Target, a bacterial DUF3224 domain-containing protein: MSKTISGSFEVKLQPLESSAQDPLMGRMSIDKSFTGPLEGSSKGEMLTARTAVDSTAGYVAIEKFSGILEGKKGGFVLQHFGIMSGGNNRLILEVLPDSGTDELMGISGKMEIKRDRGHHYDFHYDLI

Starting design, a 112-residue nanobody: EVQLVESGGGLVQAGGSLRLSCVASGITISNNIMAWYRQPPGNERDWVATIWVDMTFYADSVKGRFTVSRDNAKNTLYLQMNSLEPEDTATYYCWDNDNNIWGQGTLVTVSS

Backbone model:
């Protein structure tokens, strides 16, 4: 039974020193706080790249959520693949299969992010 | 020569405002990951804010009071600091994460 929920989150991206030692590549820590039907926090890391074109950037990230999803306690891992180019953003943000814990074991899903007066999510998930 | 130079620090009463500038020379900072850090007297350097592309992120202690921005035409990073508190007293540094270059810092003292 698939479900769709929406809520908001706050995110902190703190730059870290990258081992690549390349001015076009970066690394940041991720700290998120989720509010709404998905309530809790996540921690992770992001790797970034930019090009000679100022409007182009790419990133990948992995973060681990811990908290409550519609009354069920547990955690799961989210993976990001993002490309910003020419003012357009393409983001794939999915639950890593088999990463669910406790009451969230067996979770699968995908998330969409919107930035309109803060950060908001639409989370489409299934729980066996 | 590549450098970042902060300015705009000084003495201000609690509740006041200051705008810090970080001027880059020898490099272009447009779209770089840039950050502000601060070092309170006798303490470690703490993260304050990040700007990446057009996105901004803040430490909890400054959210809602501080705003980071960038003027690419002037090759300058800014930190607007409002509703200053004595706990904001620190030397403020800008950092270009992409090039791993720090500024020399500018002192902000907030009196009660």
């Amino acid at each position: 039974m698939s479900k769709t929920i929406s809520g908001s989150f706050e995110v902190k991206l703190q730059p870290l020193e990258s081992s690549a030692q390349d001015p076009l590549m970066g690394r940041m820590s991720i700290d998120k706080s989720f509010t709404g039907p998905l309530e809790g926090s996540s921690k992770g890391e992001m790797l970034t790249a930019r090009t000679a074109v100022d409007s182009t950037a790419g990133y990948v990230a992995i973060e681990k959520f811990s908290g409550i999803l519609e009354g069920k306690k547990g955690g799961f891992v989210l993976q990001h693949f993002g490309i910003m180019s020419g003012g357009n953003n393409r983001l794939i943000l999915e639950v890593l299969p088999d990463s669910g814990t406790d009451e969230l074991m067996g979770i699968s899903g995908k998330m969409e992010i919107k930035r309109d007066r803060g950060h908001h999510y639409d989370f489409h998930y299934d729980l066996i | 020569e590549v450098q970042l130079v902060e300015s705009g620090g000084g003495l201000v009463q609690a509740g006041g405002s200051l705008r810090l500038s970080c001027v880059a020379s020898g490099i272009t900072i447009s779209n770089n990951i840039m950050a502000w850090y601060r070092q309170p007297p006798g303490n470690e350097r703490d993260w304050v804010a990040t700007i990446w592309v057009d996105m901004t992120f803040y430490a909890d202690s400054v959210k809602g009071r501080f705003t980071v921005s960038r003027d690419n035409a002037k090759n300058t990073l800014y930190l607007q600091m409002n509703s200053l508190e004595p706990e904001d007293t620190a030397t403020y540094y800008c950092w270009d994460n992409d090039n791993n270059i720090w500024g020399q810092g500018t002192l902000v003292t907030v009196s009660s």

The site was a face of target strands bearing Leu13, Pro15, Met28 and Met84, bordered by charged residues such as Lys12, Arg50 and Arg115. The nanobody met it with all three CDR loops and part of its framework. All structures and binding outcomes here were computed, not measured. Numbering is sequential along each chain, not by an antibody scheme. Mutated residues always belong to the nanobody, and the residues they touch to the target.

The first mutant changed Thr50 to Ile and Val53 to Thr in CDR2. Thr50 had hydrogen-bonded to the target's Leu13 backbone and rested on Pro15, while Val53 only grazed Ala57 and Met84. Owing to these mutations, the predicted complex was much weaker than the starting one. No reliable binding arrangement emerged. Isoleucine lacks threonine's hydroxyl, so losing that hydrogen bond may have contributed.

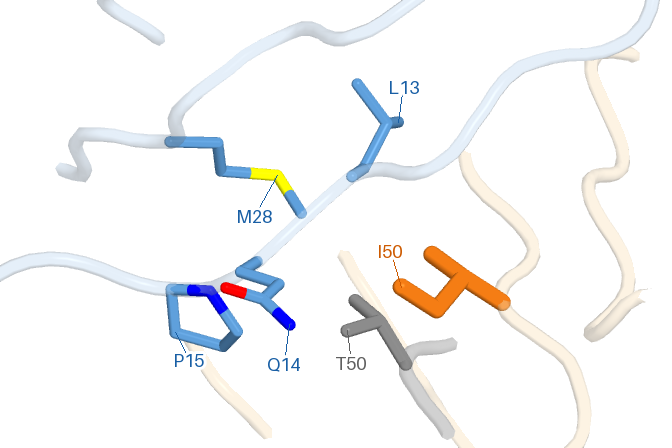
Thr50 to Ile beside target Leu13, Pro15 and Met28, with old side chains in gray, new ones in orange and target residues in blue. Throughout, dashed lines are the polar contacts of just the one model drawn; some don't hold up in repeat predictions, and the text doesn't count them.

Again from the start, Ile33 to Ala and Ala35 to Leu in CDR1 joined Asp98 to Phe in CDR3. Ile33 had lain against the target's Pro15, Met28 and Thr48, Ala35 against Pro15, and Asp98 had formed a salt bridge with Arg50. The mutations sharply weakened predicted binding, leaving the placement uncertain. A cavity, crowding or the missing charge could each have been responsible.

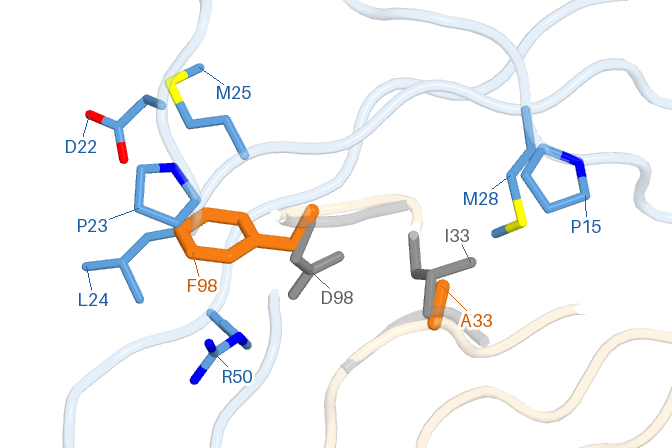
Asp98 to Phe and Ile33 to Ala, overlaid on the earlier pose, near target Pro15, Met28 and Arg50.

Trp52 to His in CDR2 came with Asn99 to Phe in CDR3. Trp52 had covered the target's Leu13, Met28, Met46, Thr48, Tyr59 and Met84, whereas Asn99 brushed Pro23. The predicted consequence for complex formation was a large loss, with no dependable pose. The smaller, more polar histidine probably could not cover this greasy patch.

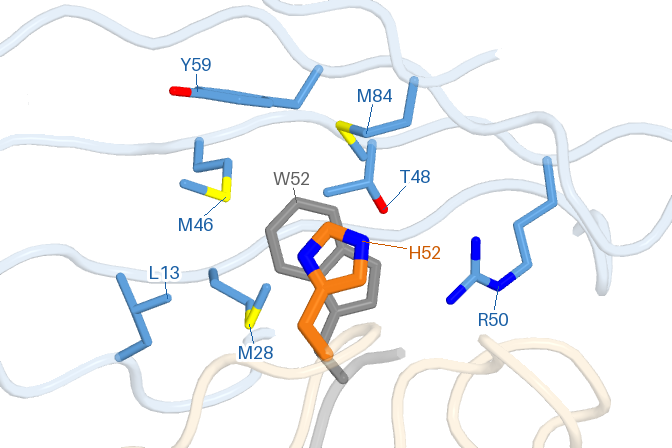
Trp52 to His among target Met28, Met46, Tyr59 and Met84.

Another mutant combined Ser30 to Ala and Asn32 to Ser in CDR1 with Val53 to Tyr. Ser30 and Val53 had made only glancing contacts, and Asn32 had hydrogen-bonded to the target's Arg50. With these mutations the modelled complex strengthened, and this became the best design so far. Ala30 and Ser32 hardly met Arg50, but Tyr53 lay against the target's Arg50, Ala57 and Met84 and hydrogen-bonded to its Asp54 and Thr56 backbone. That reach may have outweighed contacts lost by the nanobody's Asn31, though tyrosine was not tested alone.

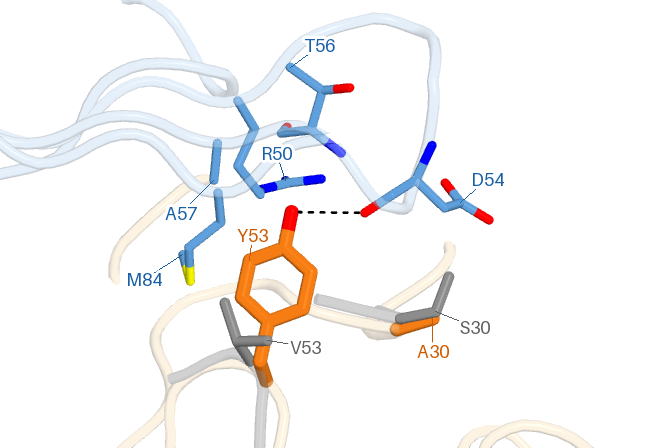
Val53 to Tyr and Ser30 to Ala near target Arg50, Asp54, Thr56 and Met84.

On that new background came Ile33 to Val and, in CDR3, Asn97 to Tyr. Both original residues had touched the target's Pro15, and Asn97 also bonded to the Leu16 backbone. The pair greatly weakened predicted binding. Tyr97 kept its hold and added Gly26 and Arg27, but Val33 retained only Met28, and the nanobody's Ala35 and Tyr37 let go of Pro15. The fit around that proline apparently suffered.

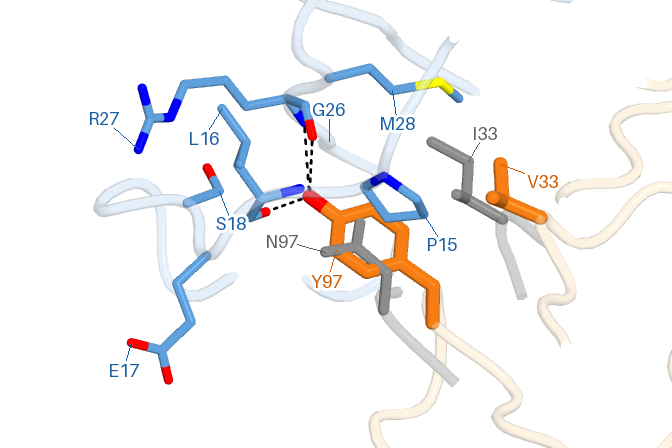
Asn97 to Tyr and Ile33 to Val around target Pro15, Leu16 and Met28.

Asn31 to His in CDR1 was tried with Thr50 to Tyr and Asp98 to Glu. Asn31 now only skimmed the target's Arg50 and Asp54, Thr50 held the Leu13 backbone, and Asp98 touched Pro23 and paired with Arg50. The computed result was a large loss, without a settled pose. Glutamate preserved the charge, making the bulky ring at position 50 a likelier suspect.

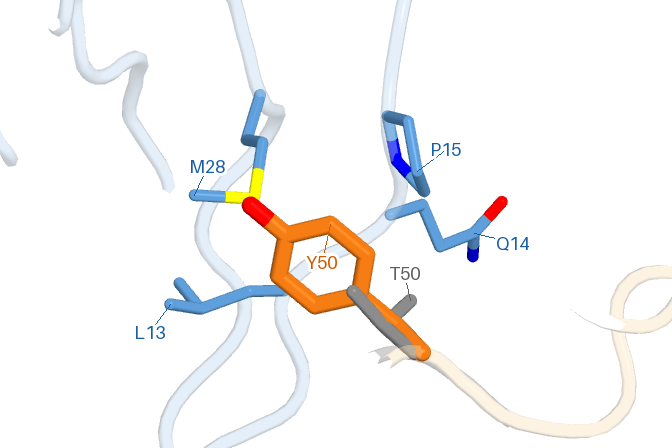
Thr50 to Tyr, overlaid on the earlier pose, beside target Leu13 and Pro15.

Asn31 to Phe and Tyr53 to Phe replaced a lightly engaged residue and the tyrosine bonded to the target's Asp54 and Thr56 backbone. Owing to these mutations, the predicted complex weakened greatly. Phe31 leaned on the target's Asp54, while Phe53 kept Ala57 and Met84 but lost Arg50 and the hydrogen bonds. Either the missing hydroxyl or a greasy ring beside a charged loop could have been costly.

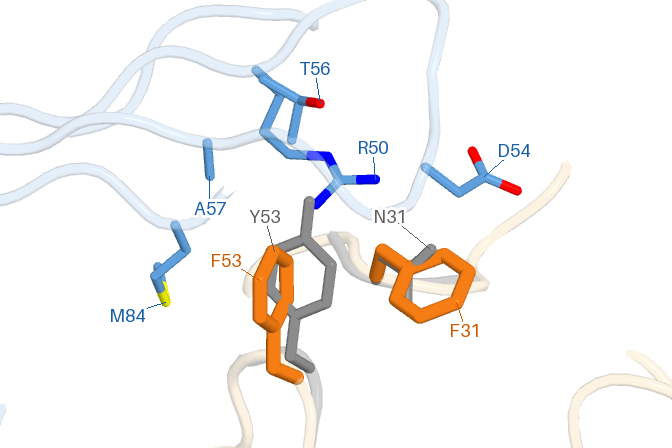
Tyr53 to Phe and Asn31 to Phe near target Arg50, Asp54 and Thr56.

Next came Asn31 to His, Ser32 to Glu and Asn97 to Gln. The CDR1 pair had sat loosely by the target's Arg50, and Asn97 had gripped Pro15 and Leu16. The trio severely weakened predicted binding, and no convincing complex formed. Each side chain grew, so crowding was plausible despite glutamate's suitable charge.

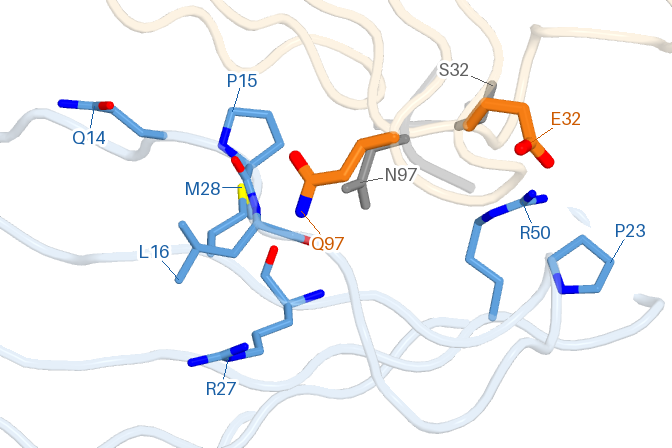
Asn97 to Gln and Ser32 to Glu, overlaid on the earlier pose, near target Pro15, Leu16 and Arg50.

Asn97 to Asp and Asp98 to Arg altered the CDR3 residues holding the target's Leu16 backbone and Arg50, respectively. The predicted consequence was a large loss. Asp97 abandoned Pro15 and Leu16 to pair with Arg50, and Arg98 paired with the target's Asp54 but sat near the like-charged Arg50. The new salt bridges apparently could not offset that repulsion and the looser grip on Pro15.

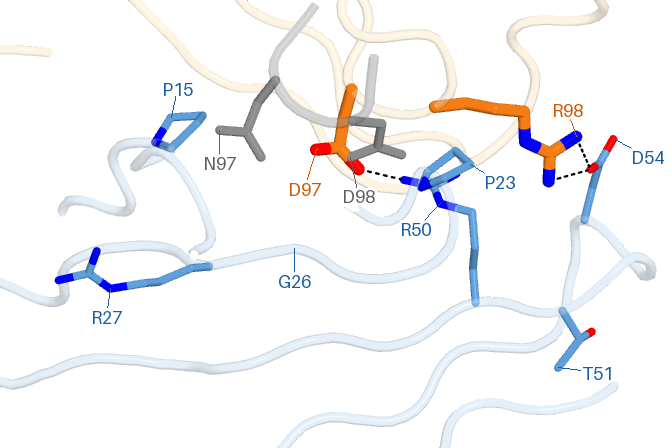
Asp98 to Arg and Asn97 to Asp near target Pro15, Arg50 and Asp54.

Thr50 to Leu, Phe57 to Trp in CDR2 and Asn100 to Asp in CDR3 followed. Thr50 had bonded to the target's Leu13, Phe57 had covered Val11 and Leu13, and Asn100 had brushed Glu17. With these mutations the modelled complex became far weaker, its geometry unresolved. Leucine cannot supply threonine's hydrogen bond, tryptophan needs more room, and aspartate may have repelled Glu17.

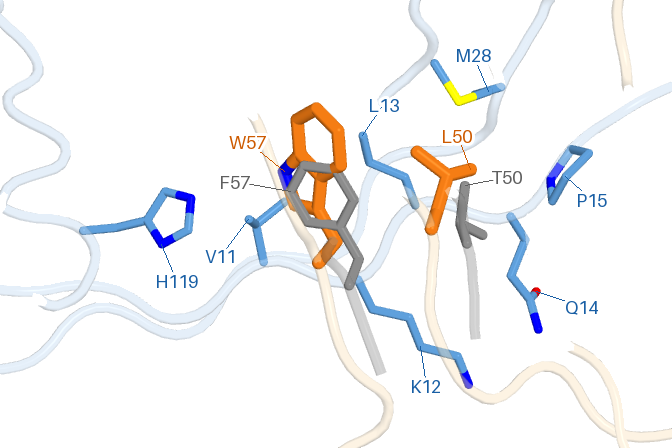
Phe57 to Trp and Thr50 to Leu beside target Val11, Leu13 and Pro15.

Asn31 to Gly, Ser32 to Ala and Tyr53 to Val trimmed the light contacts near the target's Arg50 and the tyrosine's broader ones. They left predicted binding about unchanged, and the best design so far stood. All three new residues made only faint contact, but the nanobody's Ala30 gained a backbone hydrogen bond to the target's Arg50 and touched its Asp54. A smaller CDR1 may have settled closer and compensated, so Tyr53 was not indispensable.

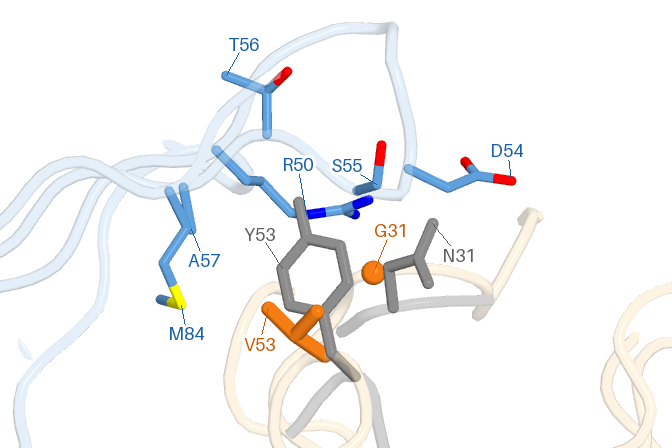
Tyr53 to Val and Asn31 to Gly near target Arg50, Asp54 and Met84.

Asp98 to Asn and Asn100 to Phe changed the salt-bridge partner of the target's Arg50 and the residue skimming Glu17. The predicted consequence was a gain, making this the best design so far. Asn98 hydrogen-bonded to the Pro23 and Met25 backbone while resting on Pro23 and Arg50, and Phe100 lay against Glu17. The nanobody's Ala30 and Asn31 also engaged Arg50. Unlike aspartate, asparagine can donate hydrogen bonds, which may have repaid the lost salt bridge, although Phe100 could share the credit.

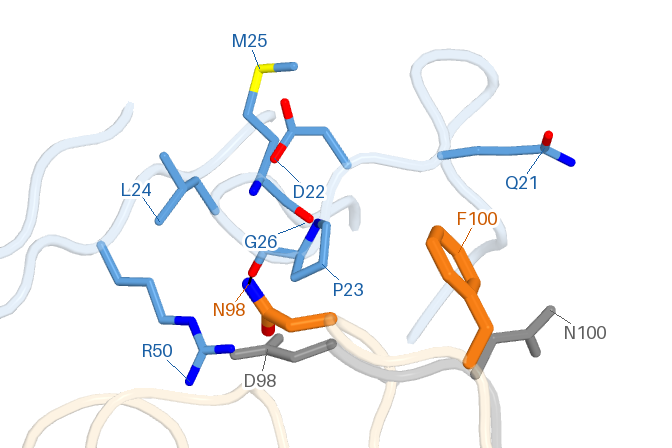
Asp98 to Asn and Asn100 to Phe, with target Pro23, Met25 and Arg50.

From there, Met55 to Leu in CDR2 was paired with Asn98 to Tyr. Met55 had rested on the target's Arg115, and Asn98 had held the Pro23 loop. Owing to these mutations, the predicted complex weakened. Leu55 still met Arg115, but Tyr98 kept only its packing on Pro23, and the nanobody's Asn31 lost contacts too. The vanished hydrogen bonds were the likelier cause.

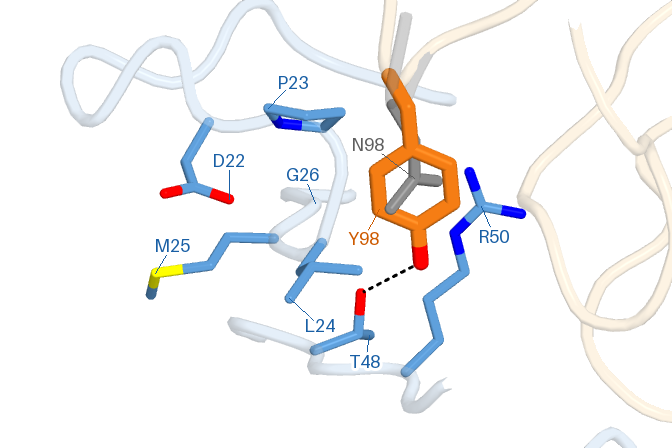
Asn98 to Tyr near target Pro23, Met25 and Arg50.

Asp54 to Pro in CDR2 and Phe100 to Leu replaced a salt bridge to the target's Arg115 and a ring against Glu17. The pair weakened predicted binding. Leu100 maintained its contact, whereas Pro54 merely grazed Arg50 and CDR1 shed hydrogen bonds. Proline removed the charge and may also have reshaped the loop.

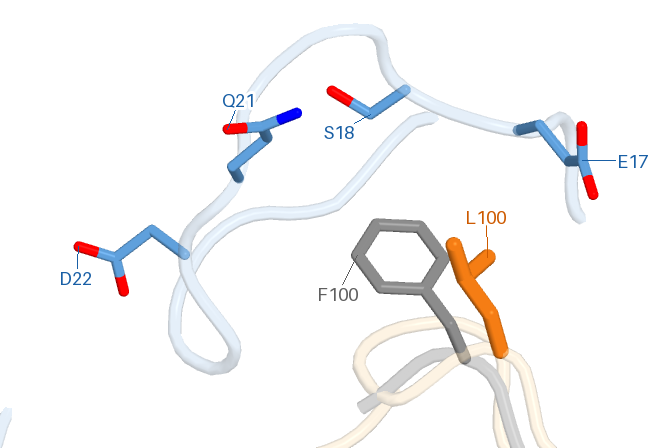
Phe100 to Leu beside target Glu17, Gln21 and Asp22.

Ala30 to Lys, Ile33 to Ala and Met55 to Phe came next. Ala30's backbone had bonded to the target's Arg50, Ile33 had touched Pro15, Gly26, Met28 and Thr48, and Met55 had met Arg115. The computed result was a loss. Lys30 formed a salt bridge with the target's Asp54 and Phe55 stayed on Arg115, but Ala33 scarcely reached Met28. The exposed charge pair probably could not replace the lost hydrophobic packing.

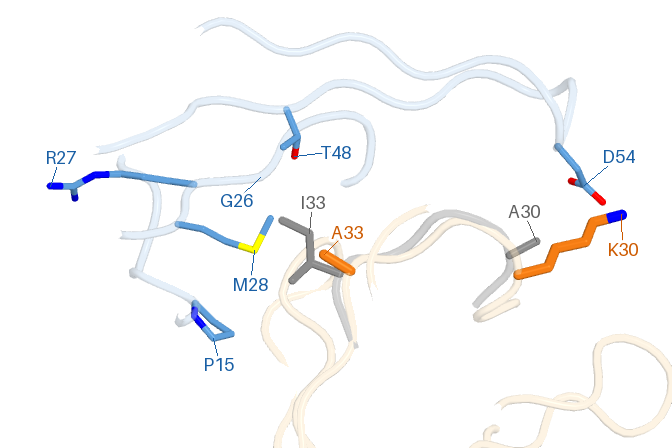
Ile33 to Ala and Ala30 to Lys near target Pro15, Met28 and Asp54.

Asn31 to Tyr, Thr50 to Gln and Asn98 to Val all altered residues bonded to target backbone: Asn31 at Val53, Asp54 and Thr56, Thr50 at Leu13, and Asn98 at Pro23 and Met25. With these mutations the modelled complex weakened drastically and had no trustworthy pose. Such bonds need exact reach, which even polar glutamine may have missed.

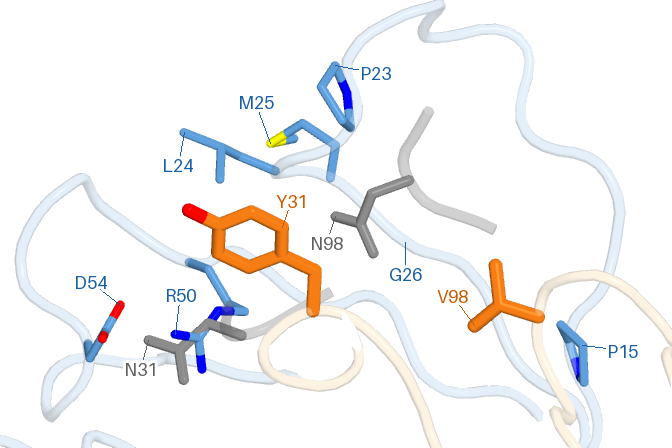
Asn31 to Tyr and Asn98 to Val near target Pro23, Arg50 and Asp54.

Tyr53 to Thr and Phe57 to Leu were combined with Trp95 to Met in CDR3. Tyr53 had touched the target's Ser55, Ala57 and Met84, Phe57 its Val11 and Leu13, and Trp95 its Pro15. The mutations greatly weakened predicted binding. Leu57 kept both partners, Thr53 made only slight contact, and Met95 found no stable partner. Since a small residue had been tolerated at position 53, uncovering Pro15 may have mattered more.

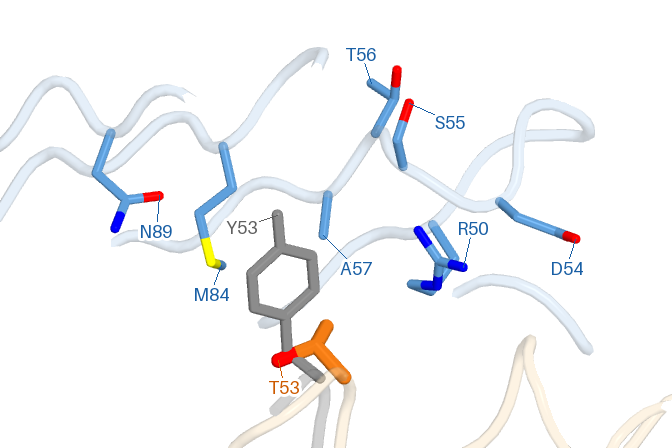
Tyr53 to Thr near target Ser55, Ala57 and Met84.

Ile33 to Val and Asn98 to Thr modified the packing over the target's Met28 and the bonds to its Pro23 loop. The predicted consequence was a large loss. Val33 kept Pro15 and Met28 but lost Gly26 and Thr48, while Thr98 touched Asp22 and Pro23 without hydrogen bonding. Both side chains were probably too short.

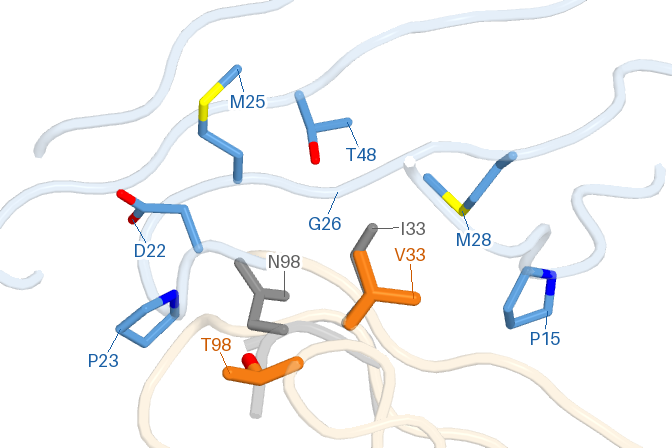
Asn98 to Thr and Ile33 to Val near target Pro23, Met28 and Thr48.

Trp52 to Met and Asp54 to Ile replaced the ring covering the target's methionine-rich patch and the partner of its Arg115. Owing to these mutations, the predicted complex weakened severely, with no credible pose. Methionine is hydrophobic but probably lacked the needed breadth, and isoleucine offered no charge.

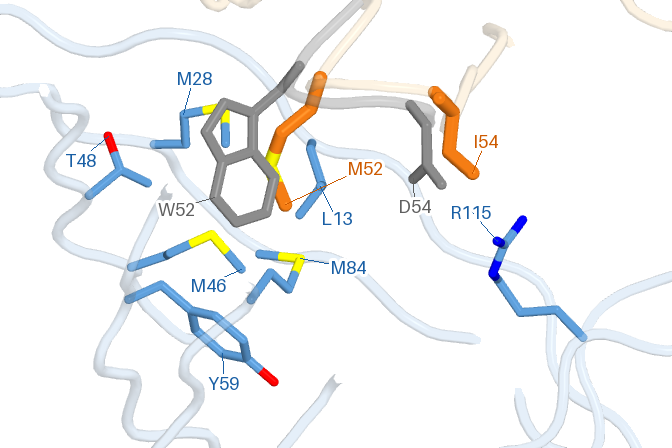
Trp52 to Met and Asp54 to Ile near target Met28, Met46, Met84 and Arg115.

The best design overall carried Ser30 to Ala, Asn32 to Ser, Val53 to Tyr, Asp98 to Asn and Asn100 to Phe. It was predicted to bind far better than the start, with a confidently modelled interface.

Final design: EVQLVESGGGLVQAGGSLRLSCVASGITIANSIMAWYRQPPGNERDWVATIWYDMTFYADSVKGRFTVSRDNAKNTLYLQMNSLEPEDTATYYCWDNNNFIWGQGTLVTVSS

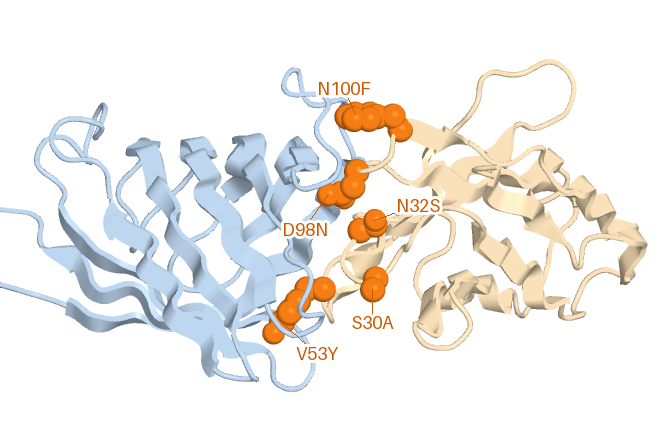
The final complex, with the target in pale blue, the nanobody in pale orange and side chains that differ from the start as orange spheres.

Mutations always came in groups, so each position's preference remains an inference. The predictions favored a well-filled hydrophobic center: the nanobody's Trp52 over the target's Met28, Met46, Tyr59 and Met84, a full-length Ile33 between Pro15 and Thr48, and Trp95 on Pro15. Every mutant that shrank one of these fared worse.

Around that center, they favored compact polar side chains that bond to target backbone: Thr50 to Leu13, Asn97 to Leu16 and Arg27, Asn98 to Pro23 and Met25, and Asn31 to the target's Asp54 loop. At the rim, the nanobody's Tyr53, Phe57 and Phe100 added packing, its Asp54 paired with Arg115, and its framework Asp60 and Lys63, never mutated, paired with Lys12 and Glu10.

The predictions argued against rings at nanobody position 31, larger residues at position 50, a positive charge at position 98 beside the target's Arg50, and trading close packing or backbone hydrogen bonds for new salt bridges.